Interviewer: The target is a DUF5064 family protein from Pseudomonas, with this sequence: MFQPGHLHCASRGHGQRFDLHLRYSLRDEVENGRWVDFDLRGSIAGRPFHERFELPRELACNFASAAMRVASKHGLRLPAGTMLFLRDDYEAMFCDLRRRLKIRPGEPLDLQRLADLTPAQPRCAVAESIIRH

The starting design is a 94-residue minibinder: MESAREELRREIEELKKVKEKVERILERRGKTPKNKRIKAYFDHFFENIDFAEELFEDPDTPVESVMEFLRKEKEQILEILKRKDPELYDLFKQ

Backbone model:
Amino acid sequence: MFQPGHLHCASRGHGQRFDLHLRYSLRDEVENGRWVDFDLRGSIAGRPFHERFELPRELACNFASAAMRVASKHGLRLPAGTMLFLRDDYEAMFCDLRRRLKIRPGEPLDLQRLADLTPAQPRCAVAESIIRH
Amino acid sequence: MESAREELRREIEELKKVKEKVERILERRGKTPKNKRIKAYFDHFFENIDFAEELFEDPDTPVESVMEFLRKEKEQILEILKRKDPELYDLFKQ
Repeated sequence: MFQPGHLHCASRGHGQRFDLHLRYSLRDEVENGRWVDFDLRGSIAGRPFHERFELPRELACNFASAAMRVASKHGLRLPAGTMLFLRDDYEAMFCDLRRRLKIRPGEPLDLQRLADLTPAQPRCAVAESIIRH
Repeated sequence: MESAREELRREIEELKKVKEKVERILERRGKTPKNKRIKAYFDHFFENIDFAEELFEDPDTPVESVMEFLRKEKEQILEILKRKDPELYDLFKQ
């Protein structure tokens, strides 16, 4: 479930159980430009963890692969767990980050990234493969 | 499938050689705000390469999915470098 600044990812059922909270906020560094700070915390298979990571503005909309790497380090099994984000929630966070970063249609870097992503495809190709093919 | 696995392994090995070249260039340039940002682009990319290598070792992971992931990651960093660092763009492109 998405709220501005906070994405809650949980899985129930046969697969691996997880309950994760991904929070994010913008940060400007003097002479180093805009960054997005991410805070990923929760549990995977009952084991709690808390990790922070950052991405520069140009990569921040591609947060899915970074979140996947962190979750995998803390026990999220691949490929069964590679889809951390429900499609609608991923799209909501993606759009919210674009708005916060003031990324407009036509900006070369982020526009091209959006053109490469279908509206519901996470950045991680492995997640797309598991779901579709 | 073993043929596709060997191709992917070769590509990962070649990317690791590029990583070494990039690291040497960035070390020579020093730690400026611009270079910190450029390094962040490559750190993200090569961490994803390490991730792809882990996925590759899982027999349940379709090789084609890992190859598509790498293709998209490489395309993304090239688009960034084309605008932000033409020297490293030329090196990384070939």

Where do they meet?

Designer: The binder's second helix runs from the target's E29 and W35, across P56, E58 and L59, to S65 and R69. Its third helix adds contacts around the target's L59, N62 and P108. Every structure and binding effect here is a computed prediction, with no laboratory measurement behind it.

Interviewer: Take Y to W at position 41 of the binder, with N to K at 48. Y41 packs against target P56, E58 and L59 and hydrogen-bonds to E58, while N48 hydrogen-bonds to target S65 and R69. Is this mutant predicted to strengthen or weaken binding?

Designer: To weaken it, and no reliable pose emerges. Tryptophan lacks tyrosine's hydroxyl, and lysine would put positive charge near target R69. Either could matter.

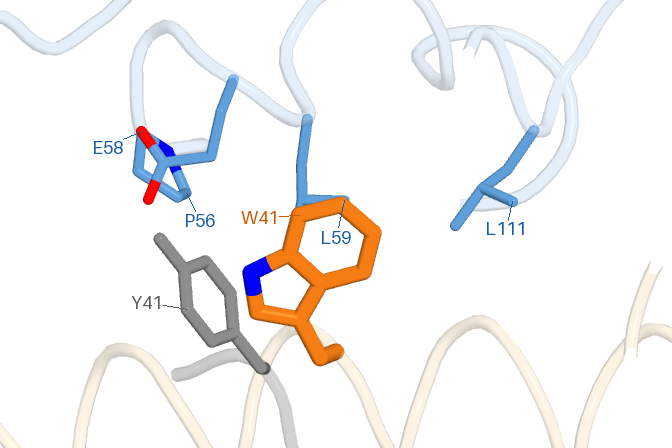
Y to W at position 41 beside target P56, E58 and L59, with the old side chain gray, the new one orange and target residues blue. Throughout, dashed lines are the polar contacts of just the one model drawn; the text follows the consensus of the predictions, so the two can differ.

Interviewer: Consider K to R at position 36, with E to A at 75. K36 forms a salt bridge with target E29 and rests on W35; E75 has no steady partner. Could this give a tighter hold?

Designer: No, the predicted hold stays similar, so we keep the starting design. R36 retains those contacts and adds a salt bridge to target E54, but its closeness to the target's positive R27 may offset that.

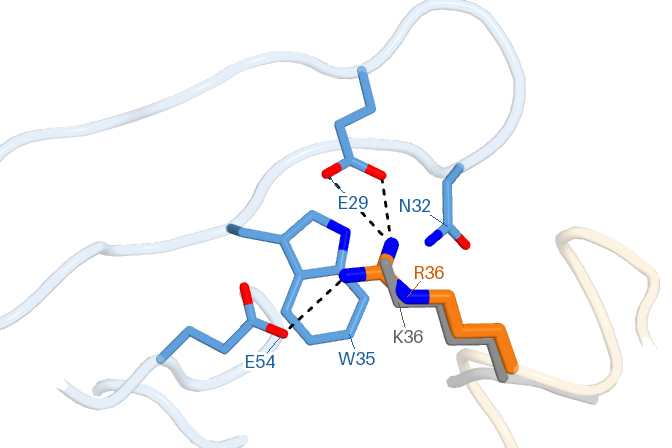
K to R at position 36, with target E29, W35 and E54.

Interviewer: What about H to L at position 44, with E to T at 79? H44 lies against target L55 and L59, and E79 makes no lasting contact. Does the association weaken or strengthen?

Designer: It is predicted to weaken, and the binder's placement becomes uncertain. Leucine ought to suit those greasy neighbors, so histidine's shape or polarity may matter, though threonine could also unsettle the third helix.

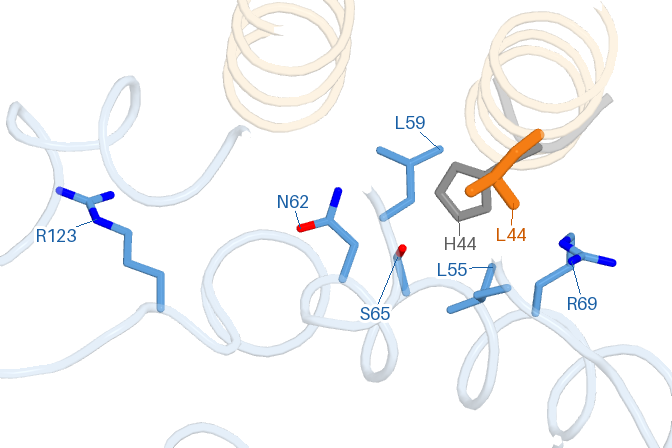
H to L at position 44, with target L55, L59 and N62.

Interviewer: Suppose we change E to L at position 47 and N to D at 48. E47 forms a salt bridge with target R69, and N48 bonds to S65 and R69. Does this mutant retain less affinity than the working design?

Designer: Yes, it is expected to retain less, and it has no dependable pose. Leucine cannot form the salt bridge, and moving the negative charge one position along apparently does not compensate.

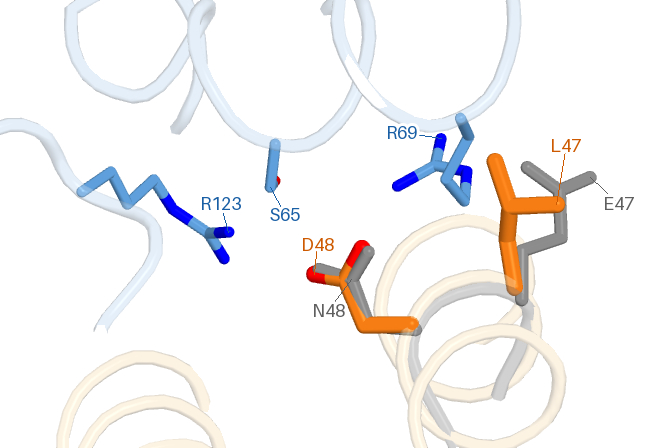
E to L at position 47 and N to D at 48, overlaid on the earlier pose with target S65 and R69.

Interviewer: Now R to M at position 37, with E to S at 68. R37 hydrogen-bonds to the target backbone at N32 and R34, packs on G33 and P56, and pairs with E58. E68 has no regular contact. How does the affinity compare?

Designer: It falls short of the working design in the prediction, leaving the pose unresolved. Methionine is long but lacks arginine's charge and hydrogen-bond donors, a plausible cause.

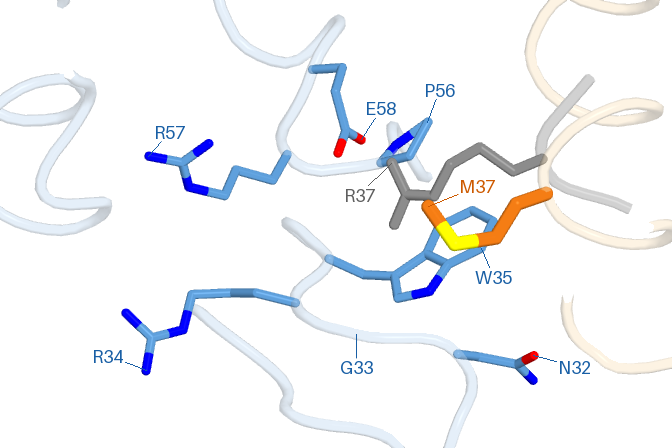
R to M at position 37, with target N32, R34, P56 and E58.

Interviewer: Take R to Y at position 37 and Y to M at 41. Both original residues touch target P56 and E58. Is binding predicted to strengthen or weaken?

Designer: To weaken greatly, with no credible pose. Losing a salt bridge and a hydrogen bond to the same target glutamate could explain it, but I cannot divide the blame.

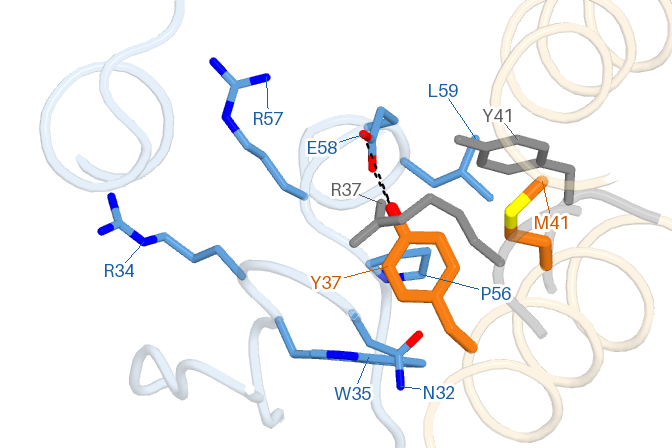
R to Y at position 37 and Y to M at 41, with target P56, E58 and L59.

Interviewer: Could K to N at position 36, with L to F at 55, tighten the hold? K36 pairs with target E29, and binder L55 touches target L78.

Designer: No, the computed hold is looser and the placement unclear. Short, neutral asparagine cannot replace the salt bridge, and phenylalanine may crowd the other end of the helix.

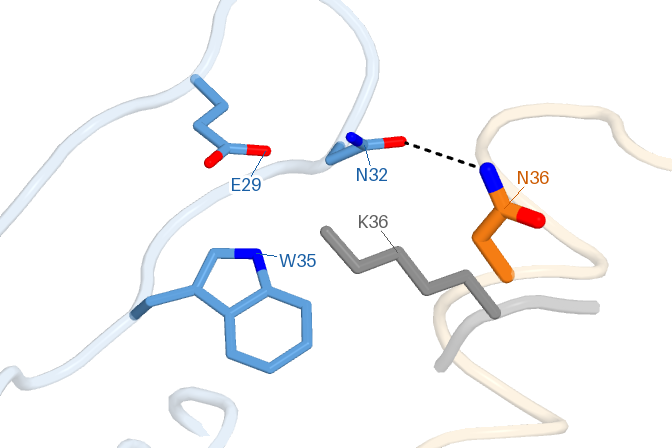
K to N at position 36, with target E29, N32 and W35.

Interviewer: Consider Y to K at position 41, with K to Q at 72. Y41 covers target P56, E58 and L59, while K72 only grazes target D116. Does the association weaken or strengthen?

Designer: It is predicted to weaken sharply, and no convincing pose remains. Lysine might attract target E58, but it offers no ring to cover the proline and leucine, which I suspect matters more.

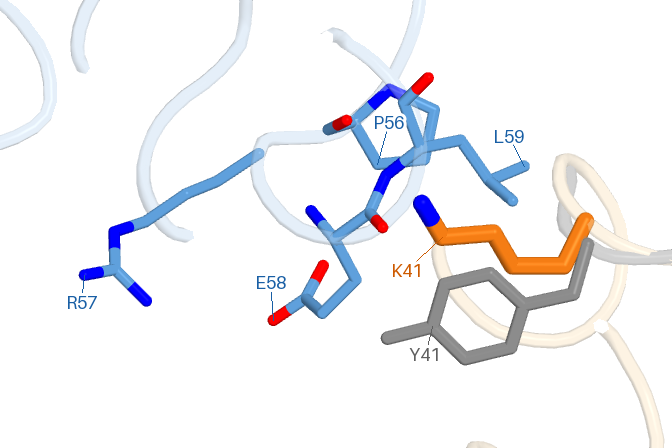
Y to K at position 41, overlaid on the earlier pose with target P56, E58 and L59.

Interviewer: What about L to P at position 55, with D to S at 60? Binder L55 rests on target L78, and D60 sits in a loop without a steady partner. Is less affinity retained?

Designer: Yes, less is predicted, with no trustworthy pose. Proline interrupts a helix's backbone hydrogen bonds, so it may distort the binder as well as sacrifice the leucine's packing.

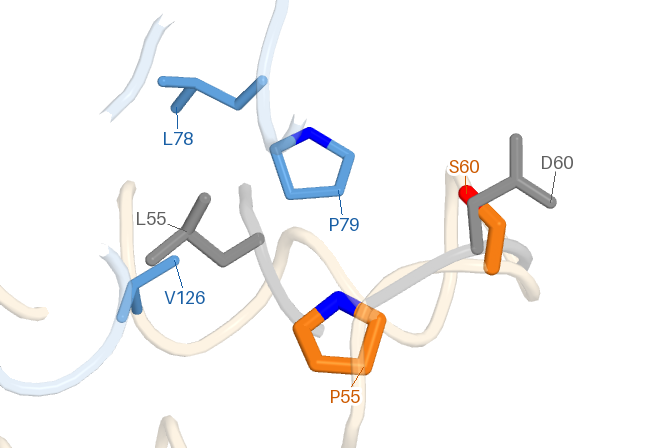
L to P at position 55 and D to S at 60, overlaid on the earlier pose with target L78, P79 and V126.

Interviewer: Now H to R at position 44, with E to K at 68. H44 touches target L55 and L59; E68 touches nothing consistently. How does this compare with the working design?

Designer: Its predicted affinity falls far short, and the binder has no settled placement. A long, charged arginine probably fits poorly against leucines, although the charge reversal at 68 may contribute.

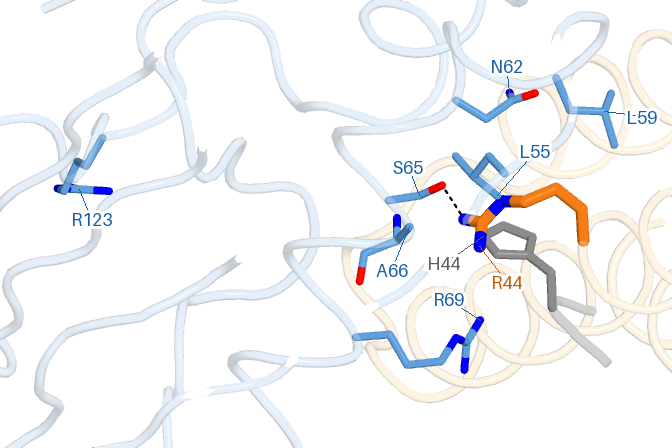
H to R at position 44, with target L55, L59, N62 and R69.

Interviewer: Take K to R at position 36 again, with T to I at 61. K36 meets target E29 and W35, and the loop residue T61 has no stable contact. Is binding predicted to strengthen or weaken?

Designer: To strengthen, and this becomes the working design. R36 again bridges target E29 and E54 while close to R27, and I61 packs against target L78. Since R36 brings no gain in its earlier pairing, the added hydrophobic contact is a reasonable explanation, though it is never tested alone.

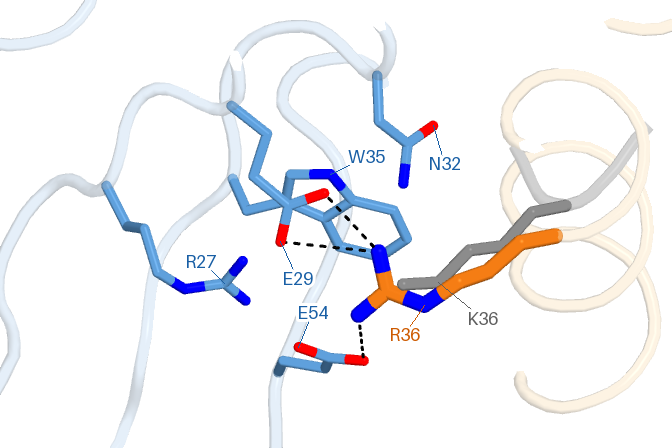
K to R at position 36, with target R27, E29, W35 and E54.

Interviewer: Could R to E at position 37, with I to Y at 80, give a tighter hold? R37 bonds to the target's backbone and E58, and I80 packs against target E58 and L59.

Designer: No, the predicted hold is much looser, without a reliable pose. Glutamate would repel target E58 and cannot donate hydrogen bonds to the backbone. Tyrosine may also be too bulky at 80.

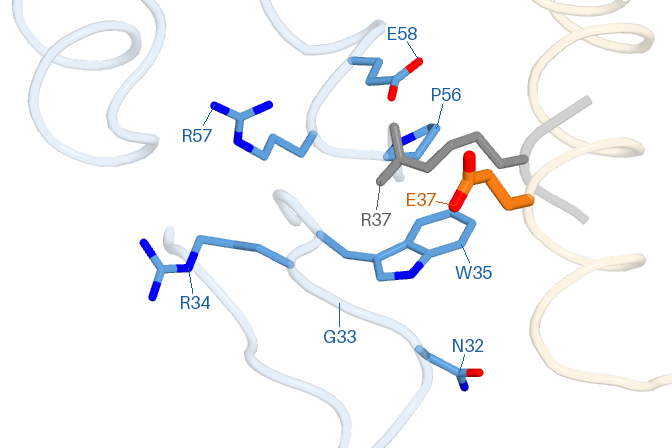
R to E at position 37, with target N32, R34 and E58.

Interviewer: Consider A to T at position 40, with E to R at 68. A40 nestles against target W35 and P56, while E68 has no steady partner. Does the association weaken or strengthen?

Designer: It weakens greatly in the prediction. T40 keeps the same neighbors and R68 only brushes target D116, so the contacts do not explain the drop. A branched side chain may fit poorly at 40, or positive charge may be unwelcome at 68.

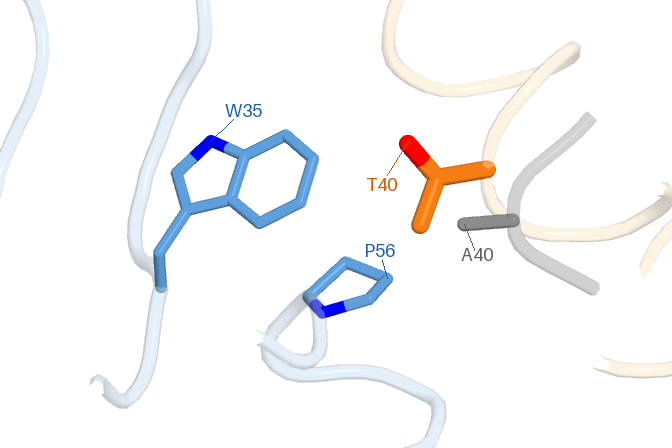
A to T at position 40, with target W35 and P56.

Interviewer: Suppose we change K to F at position 72 and E to Q at 73. K72 now has no consistent contact, and E73 hydrogen-bonds to target N62. Does this mutant retain less affinity?

Designer: No, it is predicted to hold more, and both changes join the working design. Q73 keeps the bond to N62, while F72 just reaches target L109. Binder Q76 gains packing on target L109, and I80 on P108. Removing two charges may let the third helix settle against that nonpolar loop, but neither change can take sole credit.

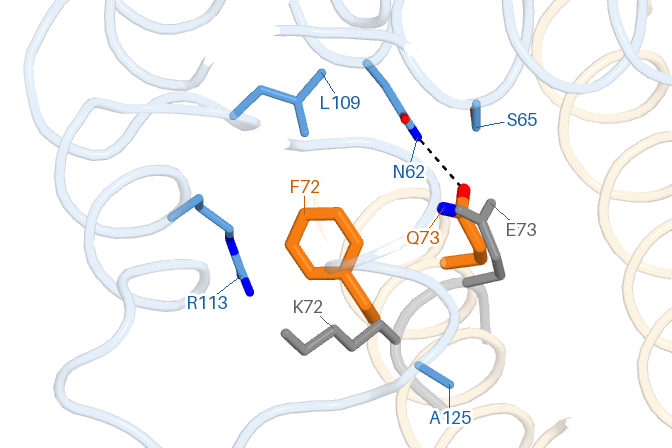
K to F at position 72 and E to Q at 73, with target N62 and L109.

Interviewer: Now R to Y at position 37, with E to N at 68. R37 still bonds to the backbone of target N32 and R34 and pairs with E58. E68 skims target P122 and C124. How does the affinity compare?

Designer: It is predicted to fall short of the working design. Y37 packs on target N32, W35 and P56 and hydrogen-bonds to E58 and the R34 backbone, while N68 grazes target I130. The extra packing probably cannot repay the lost salt bridge and N32 backbone bond.

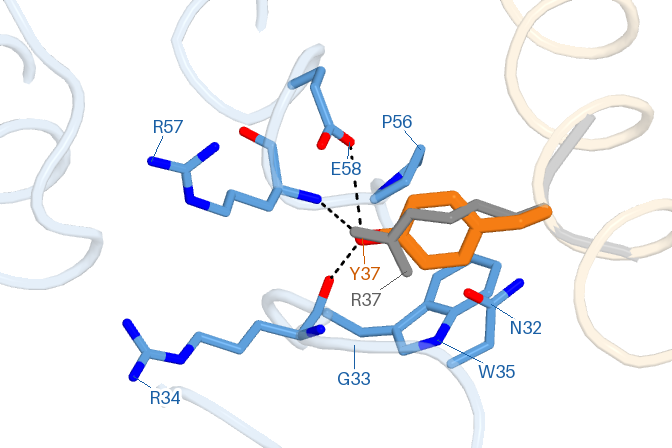
R to Y at position 37, with target N32, R34, W35, P56 and E58.

Interviewer: Take H to L at position 44, with R to E at 83. Besides touching target L55 and L59, H44 now hydrogen-bonds to N62. R83 rests on target P108. Is binding predicted to strengthen or weaken?

Designer: To weaken considerably. L44 packs against all of histidine's partners but cannot make the hydrogen bond. E83 loses steady contact, and binder Q76 stops packing on target N62 and L109. Both helices seem to lose support.

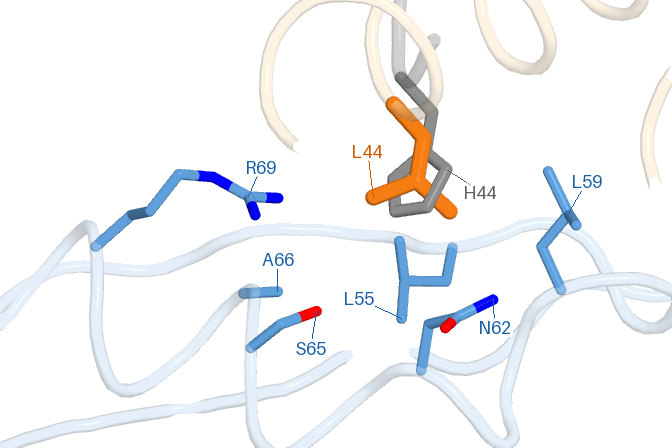
H to L at position 44, with target L55, L59 and N62.

Interviewer: Could E to N at position 68, with Q to L at 76, tighten the hold? E68 lightly touches target P122 and C124. Q76 hydrogen-bonds to target N62 and packs on it and L109.

Designer: No, the computed hold stays similar, and the working design stands. L76 packs on target L59, N62 and L109, and N68 on C124, while binder F69 loses target V126. The new packing may roughly balance that loss and the missing hydrogen bond.

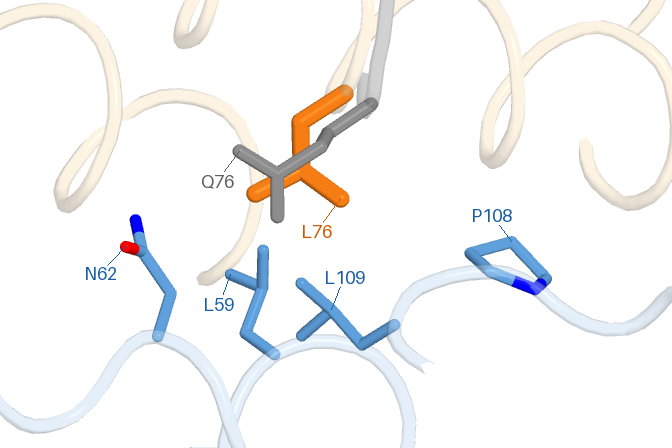
Q to L at position 76, with target L59, N62 and L109.

Interviewer: What about H to Y at position 44, with D to F at 58? H44 meets target L55, L59 and N62, and the binder's D58 has no lasting contact. Does the association weaken or strengthen?

Designer: It is predicted to weaken greatly. Y44 keeps those neighbors but hydrogen-bonds to target S65 instead of N62, and F58 packs on target L78 and P79. The pose shifts: binder F51 gains target L78, but P33 loses E31, and F69 loses S65 and V126. The larger rings may push the binder out of position.

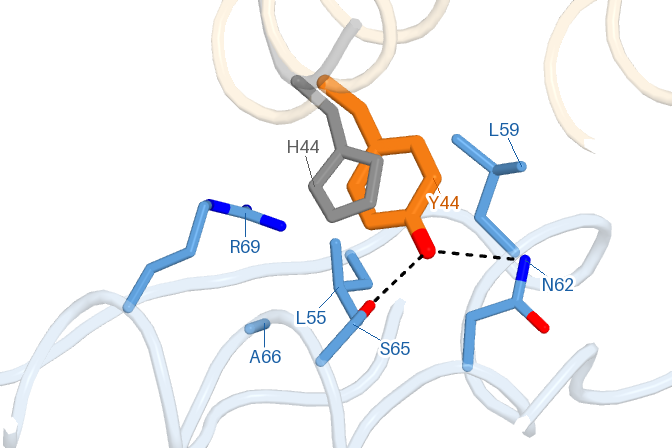
H to Y at position 44, with target L55, L59, N62 and S65.

Interviewer: Consider P to S at position 33, with E to F at 47. P33 packs against target E31 and N32, and E47 pairs with target R69. Does this mutant retain less affinity?

Designer: Yes, far less is predicted, and the pose is uncertain. Phenylalanine removes the charge pairing with R69, while serine gives up proline's rigid ring. Either loss could be responsible.

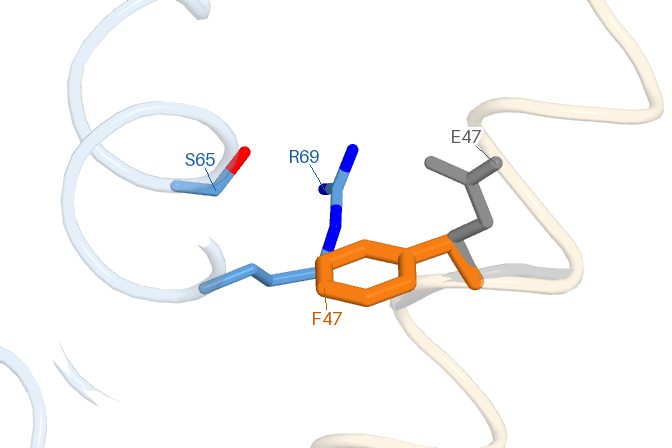
E to F at position 47, overlaid on the earlier pose with target S65 and R69.

Interviewer: Which design is best overall?

Designer: The one carrying K to R at position 36, T to I at 61, K to F at 72 and E to Q at 73. It is predicted to bind far better than the start, with a confidently modelled interface, although I61's contact with target L78 does not persist. Its sequence is: MESAREELRREIEELKKVKEKVERILERRGKTPKNRRIKAYFDHFFENIDFAEELFEDPDIPVESVMEFLRFQKEQILEILKRKDPELYDLFKQ

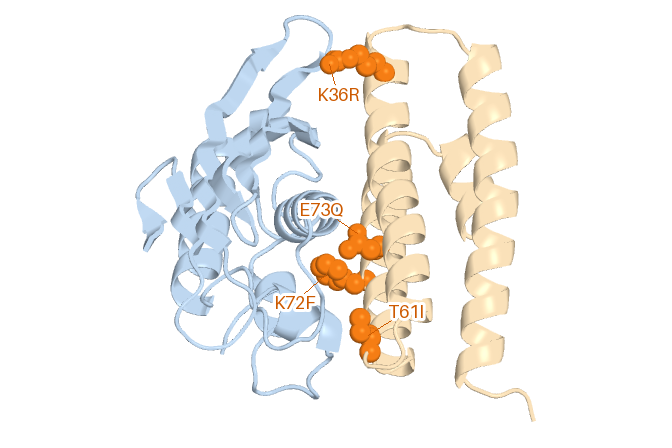
The whole final complex, with the target pale blue, the binder pale orange and side chains that differ from the start as orange spheres.

Interviewer: What does this target want from a binder?

Designer: Changes come in pairs, so single-position lessons are inferences. On the binder's second helix, the predictions favor a positive residue at 36 for target E29, and arginine at 37 for the N32 and R34 backbone and E58. They favor small alanine at 40 against target W35 and P56, tyrosine at 41 over P56, E58 and L59, and histidine at 44, which combines leucine packing with a bond to N62. Glutamate at 47 and asparagine at 48 suit target R69.

On the third helix, they favor the uncharged F72 and Q73 together, glutamine or leucine at 76, and retaining I80 and R83 against target P108. They disfavor removing the charge partners of target E58 and R69, enlarging positions 40 or 44, and putting proline at 55. Extra packing appears most useful when it preserves the existing polar contacts and the pose.